# Reading an antibody interface with a Longimicrobium DUF1843 protein

The starting design is an antibody Fv that sits across loops and helices of a DUF1843 domain-containing protein from Longimicrobium, touching it mainly through the heavy chain.

Starting design: VH: EVQLVQSGRGLVRPGGSLRLSCAASGFNFDKSAFSWVRQGPGMGLEWVSTILPIDDYPYYVDSVKGRFTISRDNSKDTLFLHMTSLRAEDTAVYYCAKVDQILDSGDLFTSWGQGTLVTVSS VL: DIVMTQSPSTLSASVGDRVTITCRASQSIDDELAWYQQKPGKAPKLLMYKASNIFTGVPSRFSGSGSGTEFTLTISSLQTDDFATYYCQKDDDDSITFGPGTKVEIK

Target: MVSSEPIIGPIKPYGPPIRDAVASGDTGRMRRVSDNAHRWLEEYPHHKDAGEVRAALADLDSALTRA

All structures and binding effects here come from computation rather than measurement. Numbering is sequential along each chain. Binder residues are marked heavy or light, and unmarked residues are the target's.

CDR-H2 lies against P16, P17 and V33, with heavy D55 forming a salt bridge to R29. CDR-H3 gathers around I11, while light E32 pairs with K48. Each variant is made from the working design, the best so far, and compared with it.

## Variant 1

Heavy L52 rests on K12, heavy D100 grazes I8 and I11, and light D91 has no lasting contact. Are heavy L52M, heavy D100E and light D91F likely to make the binder stickier?

No, it is predicted to be much less sticky. No reliable pose emerges, so contacts cannot explain why.

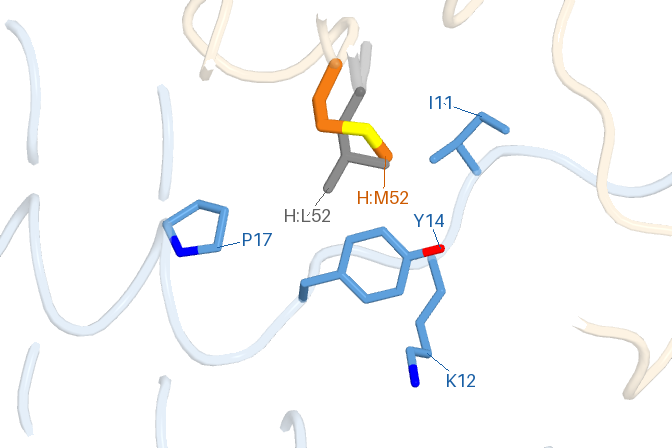
Heavy L52M is shown near I11, K12 and Y14, with the old side chain gray, the new one orange and target residues blue. Dashes in these pictures mark polar contacts in a single prediction; only those that persist from model to model count as bonds in the text.

## Variant 2

Heavy D55 touches R29 and V33, and the light S95 backbone hydrogen-bonds to K12. Is heavy D55E with light S95A affinity-enhancing, affinity-reducing or neutral?

It is predicted to reduce affinity. Heavy E55 adds a salt bridge to R32, but light A95 and light I96 leave K12, and light E32 loses its bridge to K48. These losses may outweigh the gain.

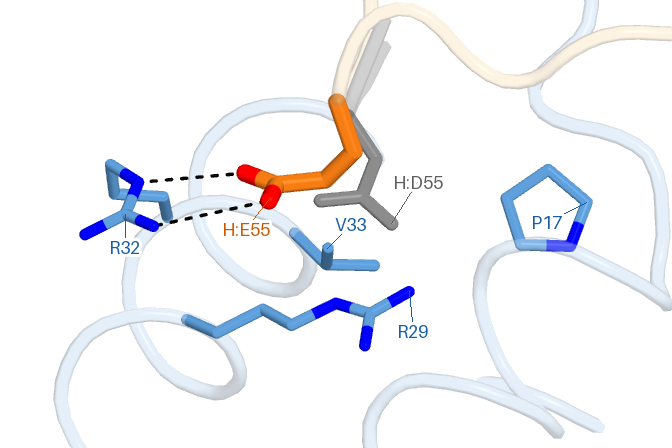
Heavy D55E is shown with R29, R32 and V33.

## Variant 3

Heavy Y59 contacts K12 and the P13 backbone, heavy L103 skims E5 and I7, and light S95 bonds to K12. How should heavy Y59M, heavy L103N and light S95N together rank against the working design?

They rank above it in predicted binding, and all three are carried forward. In a shifted pose, heavy M59 lies against Y14, light N95 has no steady partner, and heavy N103 meets P6 and hydrogen-bonds to the I7 backbone through both backbone and side chain. Heavy Q101 also pairs backbones with G9. Satisfying this loop's exposed polar backbone plausibly helps, though no substitution is tested alone.

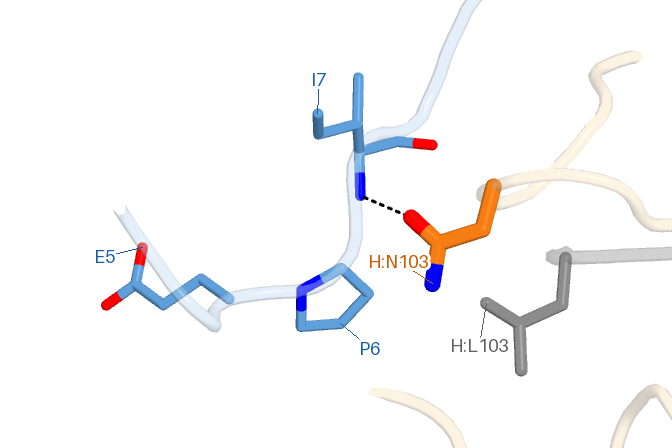
Heavy L103N is shown with E5, P6 and I7.

## Variant 4

Heavy D55 pairs with R29, and light E32 with K48. Would heavy D55F and light E32Q make the binder stickier?

No, the expected grip is far weaker, and the pose is uncertain. Removing both acidic partners of these basic residues is a likely cause.

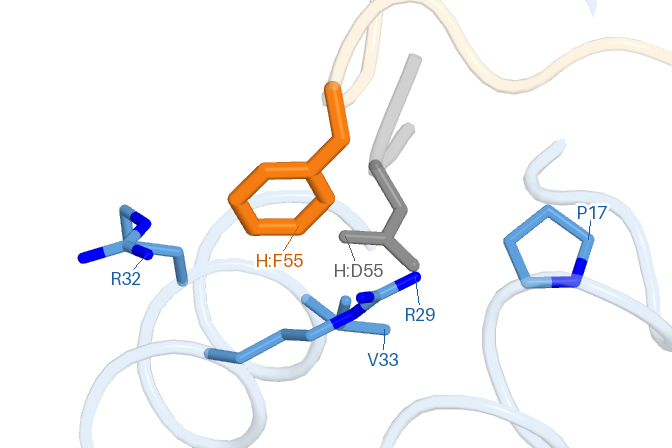
Heavy D55F is shown with R29, R32 and V33.

## Variant 5

Heavy L52 now rests on Y14 and heavy D100 on I8, while heavy D55 bridges to R29. How would you classify the effect of heavy L52F, heavy D55S and heavy D100L on affinity?

The prediction is strongly affinity-reducing. Serine cannot keep the salt bridge, but without a dependable structure that explanation is tentative.

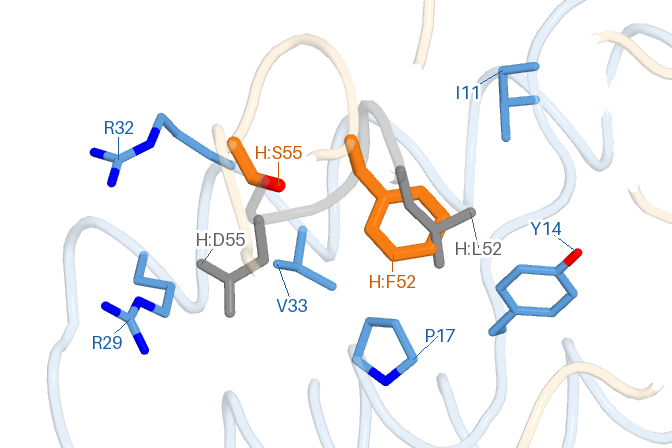
Heavy D55S and heavy L52F are shown with Y14, R29 and V33.

## Variant 6

Heavy I54 nestles among P13, P17, V33 and N36; heavy D104 contacts H47, which heavy S105 only brushes. Where does a variant with heavy I54V, heavy D104Y and heavy S105G rank?

Its modelled binding falls far below the working design's. Heavy V54 keeps only V33 and N36, heavy Y104 trades H47 for Y44, and heavy G105 makes no steady contact. Valine may be too short to reach the prolines.

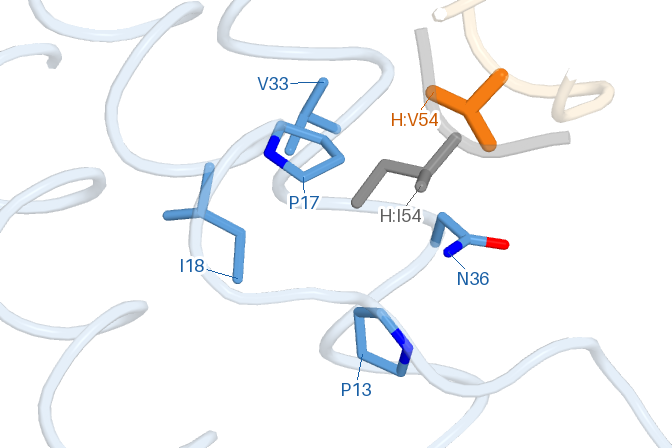
Heavy I54V is shown with P13, P17, V33 and N36.

## Variant 7

Heavy L52 touches Y14, heavy I102 spans P6 and I8, and heavy D107 contacts I11 and hydrogen-bonds to Y14. Are heavy L52Y, heavy I102P and heavy D107N likely to tighten binding?

No, binding is predicted to loosen greatly. The binder shifts: heavy Y52 merely grazes I11, heavy P102 keeps only P6, and heavy N107 disengages. Lost packing around Y14 and the broken backbone bond between heavy Q101 and G9 probably contribute.

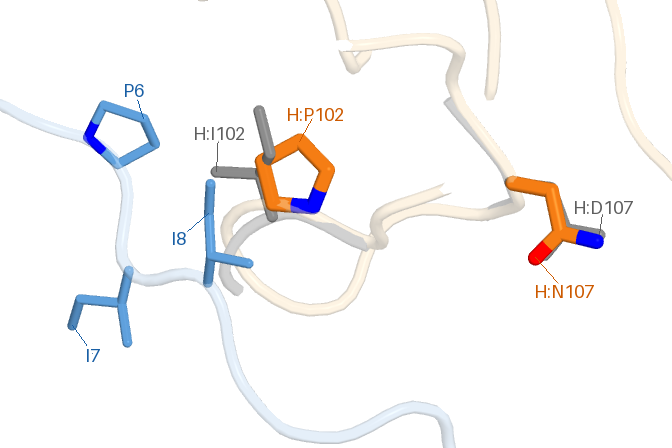
Heavy I102P and heavy D107N are shown with P6, I7 and I8, the old binder laid onto the new pose.

## Variant 8

Heavy P53 brushes N36, heavy D104 rests on H47, and light D92 has no steady partner. Do heavy P53L, heavy D104L and light D92N enhance affinity, reduce it or leave it unchanged?

They sharply reduce computed affinity. Heavy L104 reaches both Y44 and H47, heavy L53 skims P10, and light N92 skims Y14, while heavy Q101 loses its packing against P10. These modest changes do not explain so large a drop.

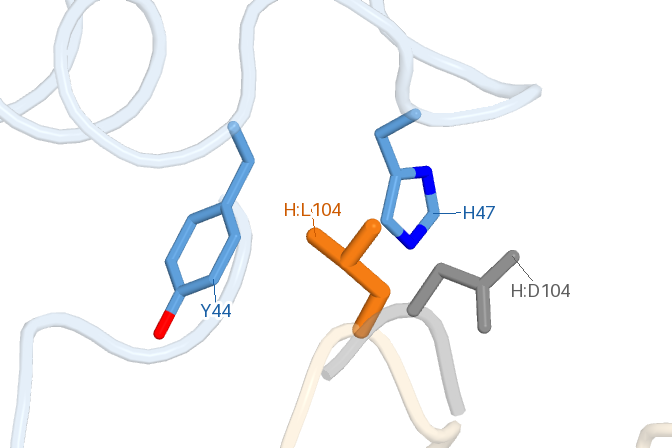
Heavy D104L is shown with Y44 and H47.

## Variant 9

Heavy Y57 covers P16, P17 and D20; heavy D100 touches I8, and heavy I102 touches P6 and I8. How should heavy Y57K, heavy D100Q and heavy I102F rank?

They are predicted to rank far below the working design, with no trustworthy pose. Prolines pack well against aromatic rings, so lysine may be a poor replacement for tyrosine.

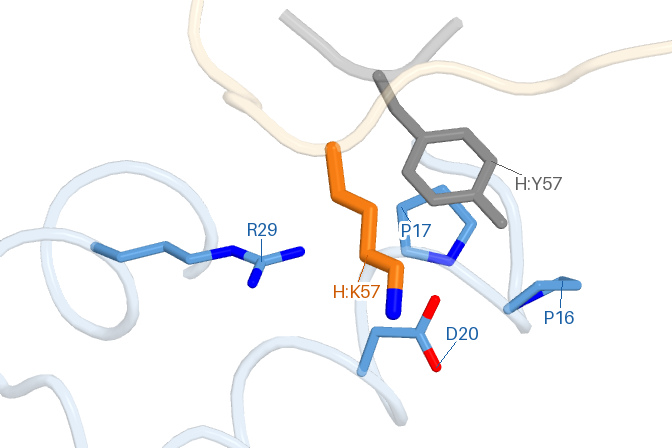
Heavy Y57K is shown with P16, P17 and D20.

## Variant 10

Heavy Y57 covers P16 and P17, heavy N103 bonds to I7, and light D93 engages K12 and Y14. Would heavy Y57M, heavy N103R and light D93E make a stickier binder?

No, it is expected to be far less sticky. The pose moves, leaving heavy M57 on P17 and R29. Heavy R103 bonds to Y44 but no longer to I7, and light E93 loses its K12 salt bridge while remaining near the like-charged E52. The lost polar pairings probably matter.

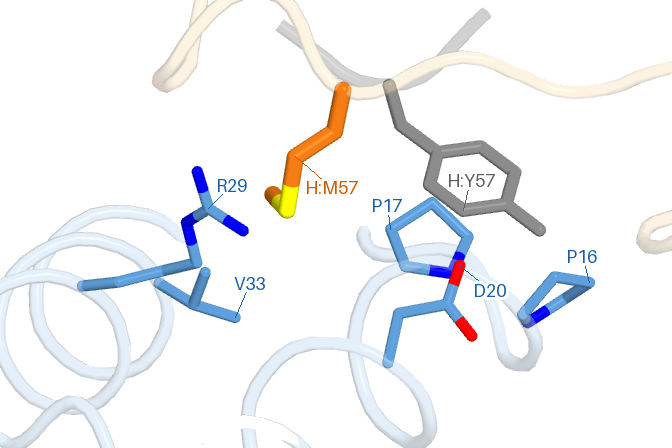
Heavy Y57M is shown with P16, P17, D20 and R29.

## Variant 11

Heavy D104 contacts H47, light E32 pairs with K48, and light Y49, in the framework, grazes P6. Which affinity class fits heavy D104N, light E32K and light Y49R?

The combination is modelled as strongly affinity-reducing. Heavy N104 hydrogen-bonds to H47 in a shifted pose, but neither new light residue holds a contact. Reversing the charge opposite K48 likely turns attraction into repulsion.

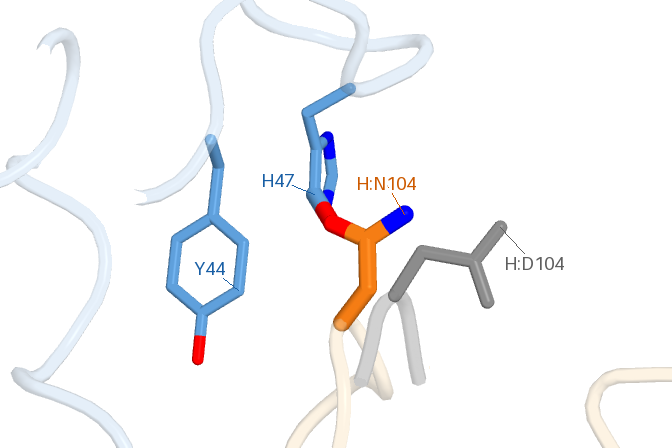
Heavy D104N is shown with Y44 and H47.

## Variant 12

Heavy D55 meets R29 and V33, while heavy N103 meets P6 and I7. Where does heavy D55E with heavy N103T stand against the working design?

It stands far below in predicted binding. Heavy T103 preserves the I7 bonds but loses P6. Heavy E55 moves its salt bridge to R32, and heavy I54 leaves P13 and P17. The longer acid may unsettle the fit, as it may in variant 2.

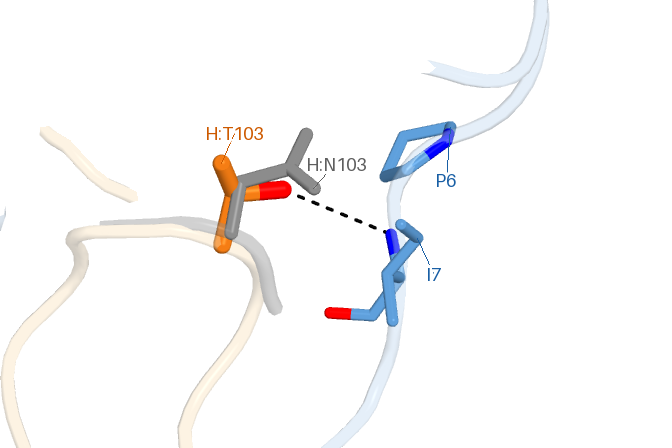
Heavy N103T is shown with P6 and I7.

## Variant 13

Heavy L52 lies against Y14, and heavy P53 skims N36. Are heavy L52N and heavy P53N likely to improve the grip?

No, a much weaker grip is predicted, with no settled pose. Losing both a hydrophobic contact and proline's rigidity could disorganize CDR-H2.

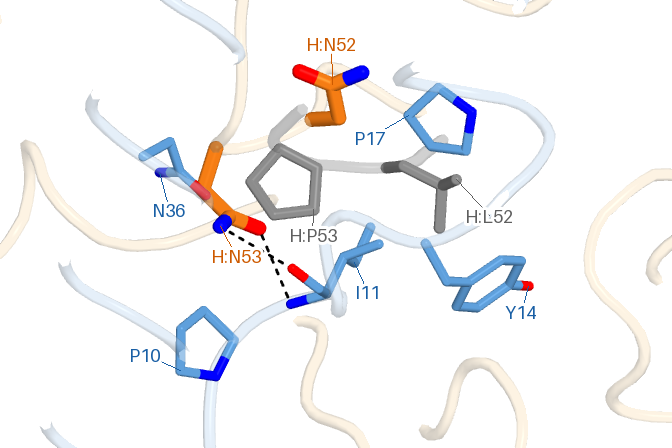
Heavy P53N and heavy L52N are shown with I11, Y14 and N36.

## Variant 14

Heavy D104 touches H47, while light D92 has no lasting contact. Is heavy D104E with light D92E affinity-enhancing, affinity-reducing or neutral?

It is predicted to enhance affinity, and both substitutions join the working design. Heavy E104 lies against Y44 and H47, and its backbone hydrogen-bonds to H47. Heavy Q101 gains packing with G9, although heavy I102 loses I8. Extra reach with the charge retained plausibly helps. Light E92 stays out of contact, but could contribute indirectly.

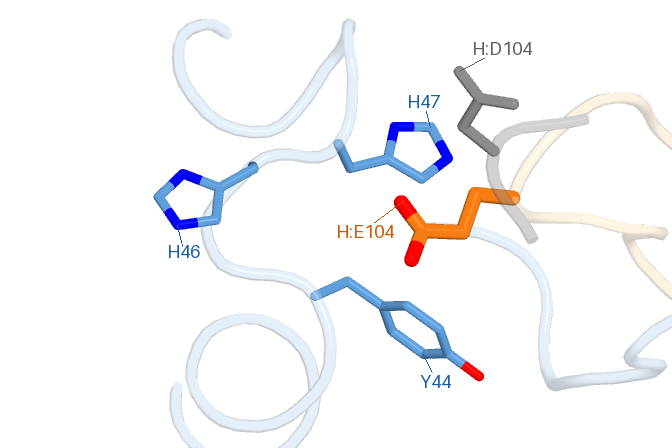
Heavy D104E is shown with Y44, H46 and H47.

## Variant 15

Heavy Q101 hydrogen-bonds to G9, P10 and H47; heavy E104 meets Y44 and H47; heavy D107 meets I11 and Y14. How should heavy Q101I, heavy E104D and heavy D107P rank?

Their computed binding is far below the working design's. Heavy I101 keeps the G9 backbone bond and reaches Y44, but its side chain cannot hydrogen-bond. Heavy D104 loses Y44, and heavy P107 only brushes I11 and Y14. Nonpolar packing apparently fails to replace the lost bonds.

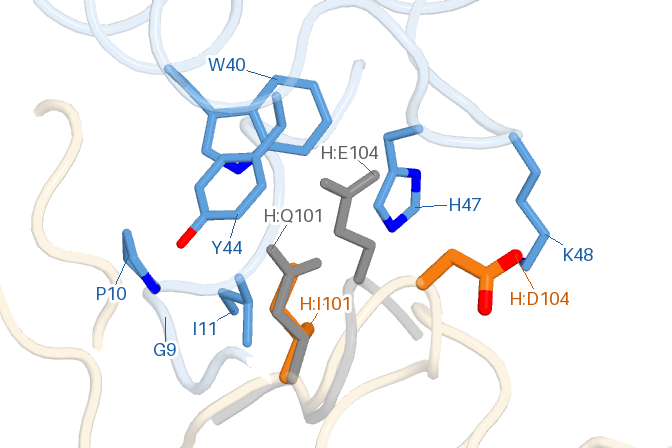
Heavy Q101I and heavy E104D are shown with G9, P10, I11, Y44 and H47.

## Variant 16

Heavy K31 grazes P10, and heavy Y57 covers P16 and P17. Would heavy K31V and heavy Y57M make the binder stickier?

No, it is predicted to be much less sticky, and its placement is unreliable. Loss of the aromatic ring is a reasonable suspect, as in variants 9 and 10.

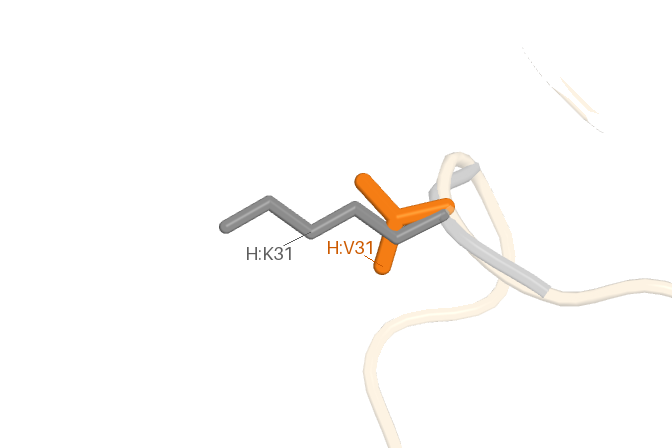
Heavy K31V is shown with the variant laid onto the earlier design's pose and no target residue close enough to draw.

## Variant 17

Heavy P53 skims N36, heavy Y57 covers P16 and P17, and light E32 now only brushes K48. How would you classify heavy P53S, heavy Y57F and light E32W?

They are predicted to be strongly affinity-reducing. Heavy F57 keeps the prolines and adds D20, light W32 rests on K48, and heavy S53 has no steady contact. Heavy Q101 and heavy E104 lose their hydrogen bonds to H47, though heavy S105 gains one, so the cost may arise indirectly in CDR-H3.

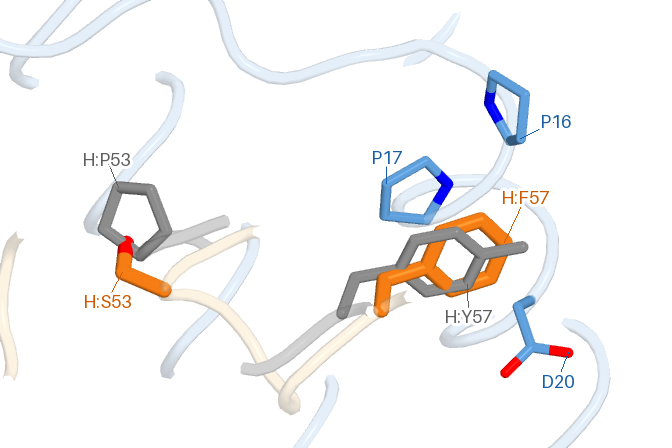
Heavy Y57F and heavy P53S are shown with P16, P17 and D20.

## What the target wants

The best design is variant 14, predicted to bind far better than the start, with a confidently modelled interface. It carries heavy Y59M, heavy L103N, heavy D104E, light D92E and light S95N.

Its sequence: VH: EVQLVQSGRGLVRPGGSLRLSCAASGFNFDKSAFSWVRQGPGMGLEWVSTILPIDDYPMYVDSVKGRFTISRDNSKDTLFLHMTSLRAEDTAVYYCAKVDQINESGDLFTSWGQGTLVTVSS VL: DIVMTQSPSTLSASVGDRVTITCRASQSIDDELAWYQQKPGKAPKLLMYKASNIFTGVPSRFSGSGSGTEFTLTISSLQTDDFATYYCQKDEDDNITFGPGTKVEIK

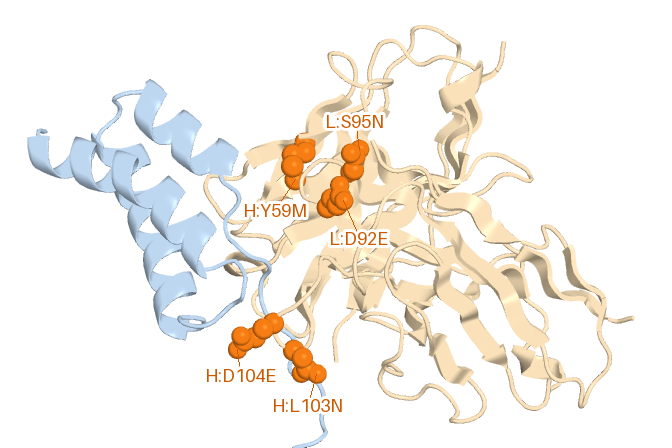
The whole final complex shows the target in pale blue, the binder in pale orange and side chains that differ from the start as orange spheres.

Substitutions always come in groups here, so individual preferences are inferences. The predictions favor a CDR-H3 that hydrogen-bonds along the target's loop backbone, with amides at heavy Q101 and heavy N103. They also favor a long acid at heavy E104 against Y44 and H47, and heavy D107 bonding to Y14.

Hydrophobic side chains complete the fit: heavy A33 and heavy V99 on I11, heavy L52 and heavy M59 on Y14, heavy I54 between the prolines and V33, heavy Y57 over P16 and P17, and light F55 on I8. Short acids at heavy D55 and light D93 suit R29 and K12.

The predictions disfavor combinations that lengthen or neutralize heavy D55, replace heavy L52, heavy P53 or heavy Y57, put positive charge opposite K48, or exchange CDR-H3 hydrogen bonds for nonpolar bulk.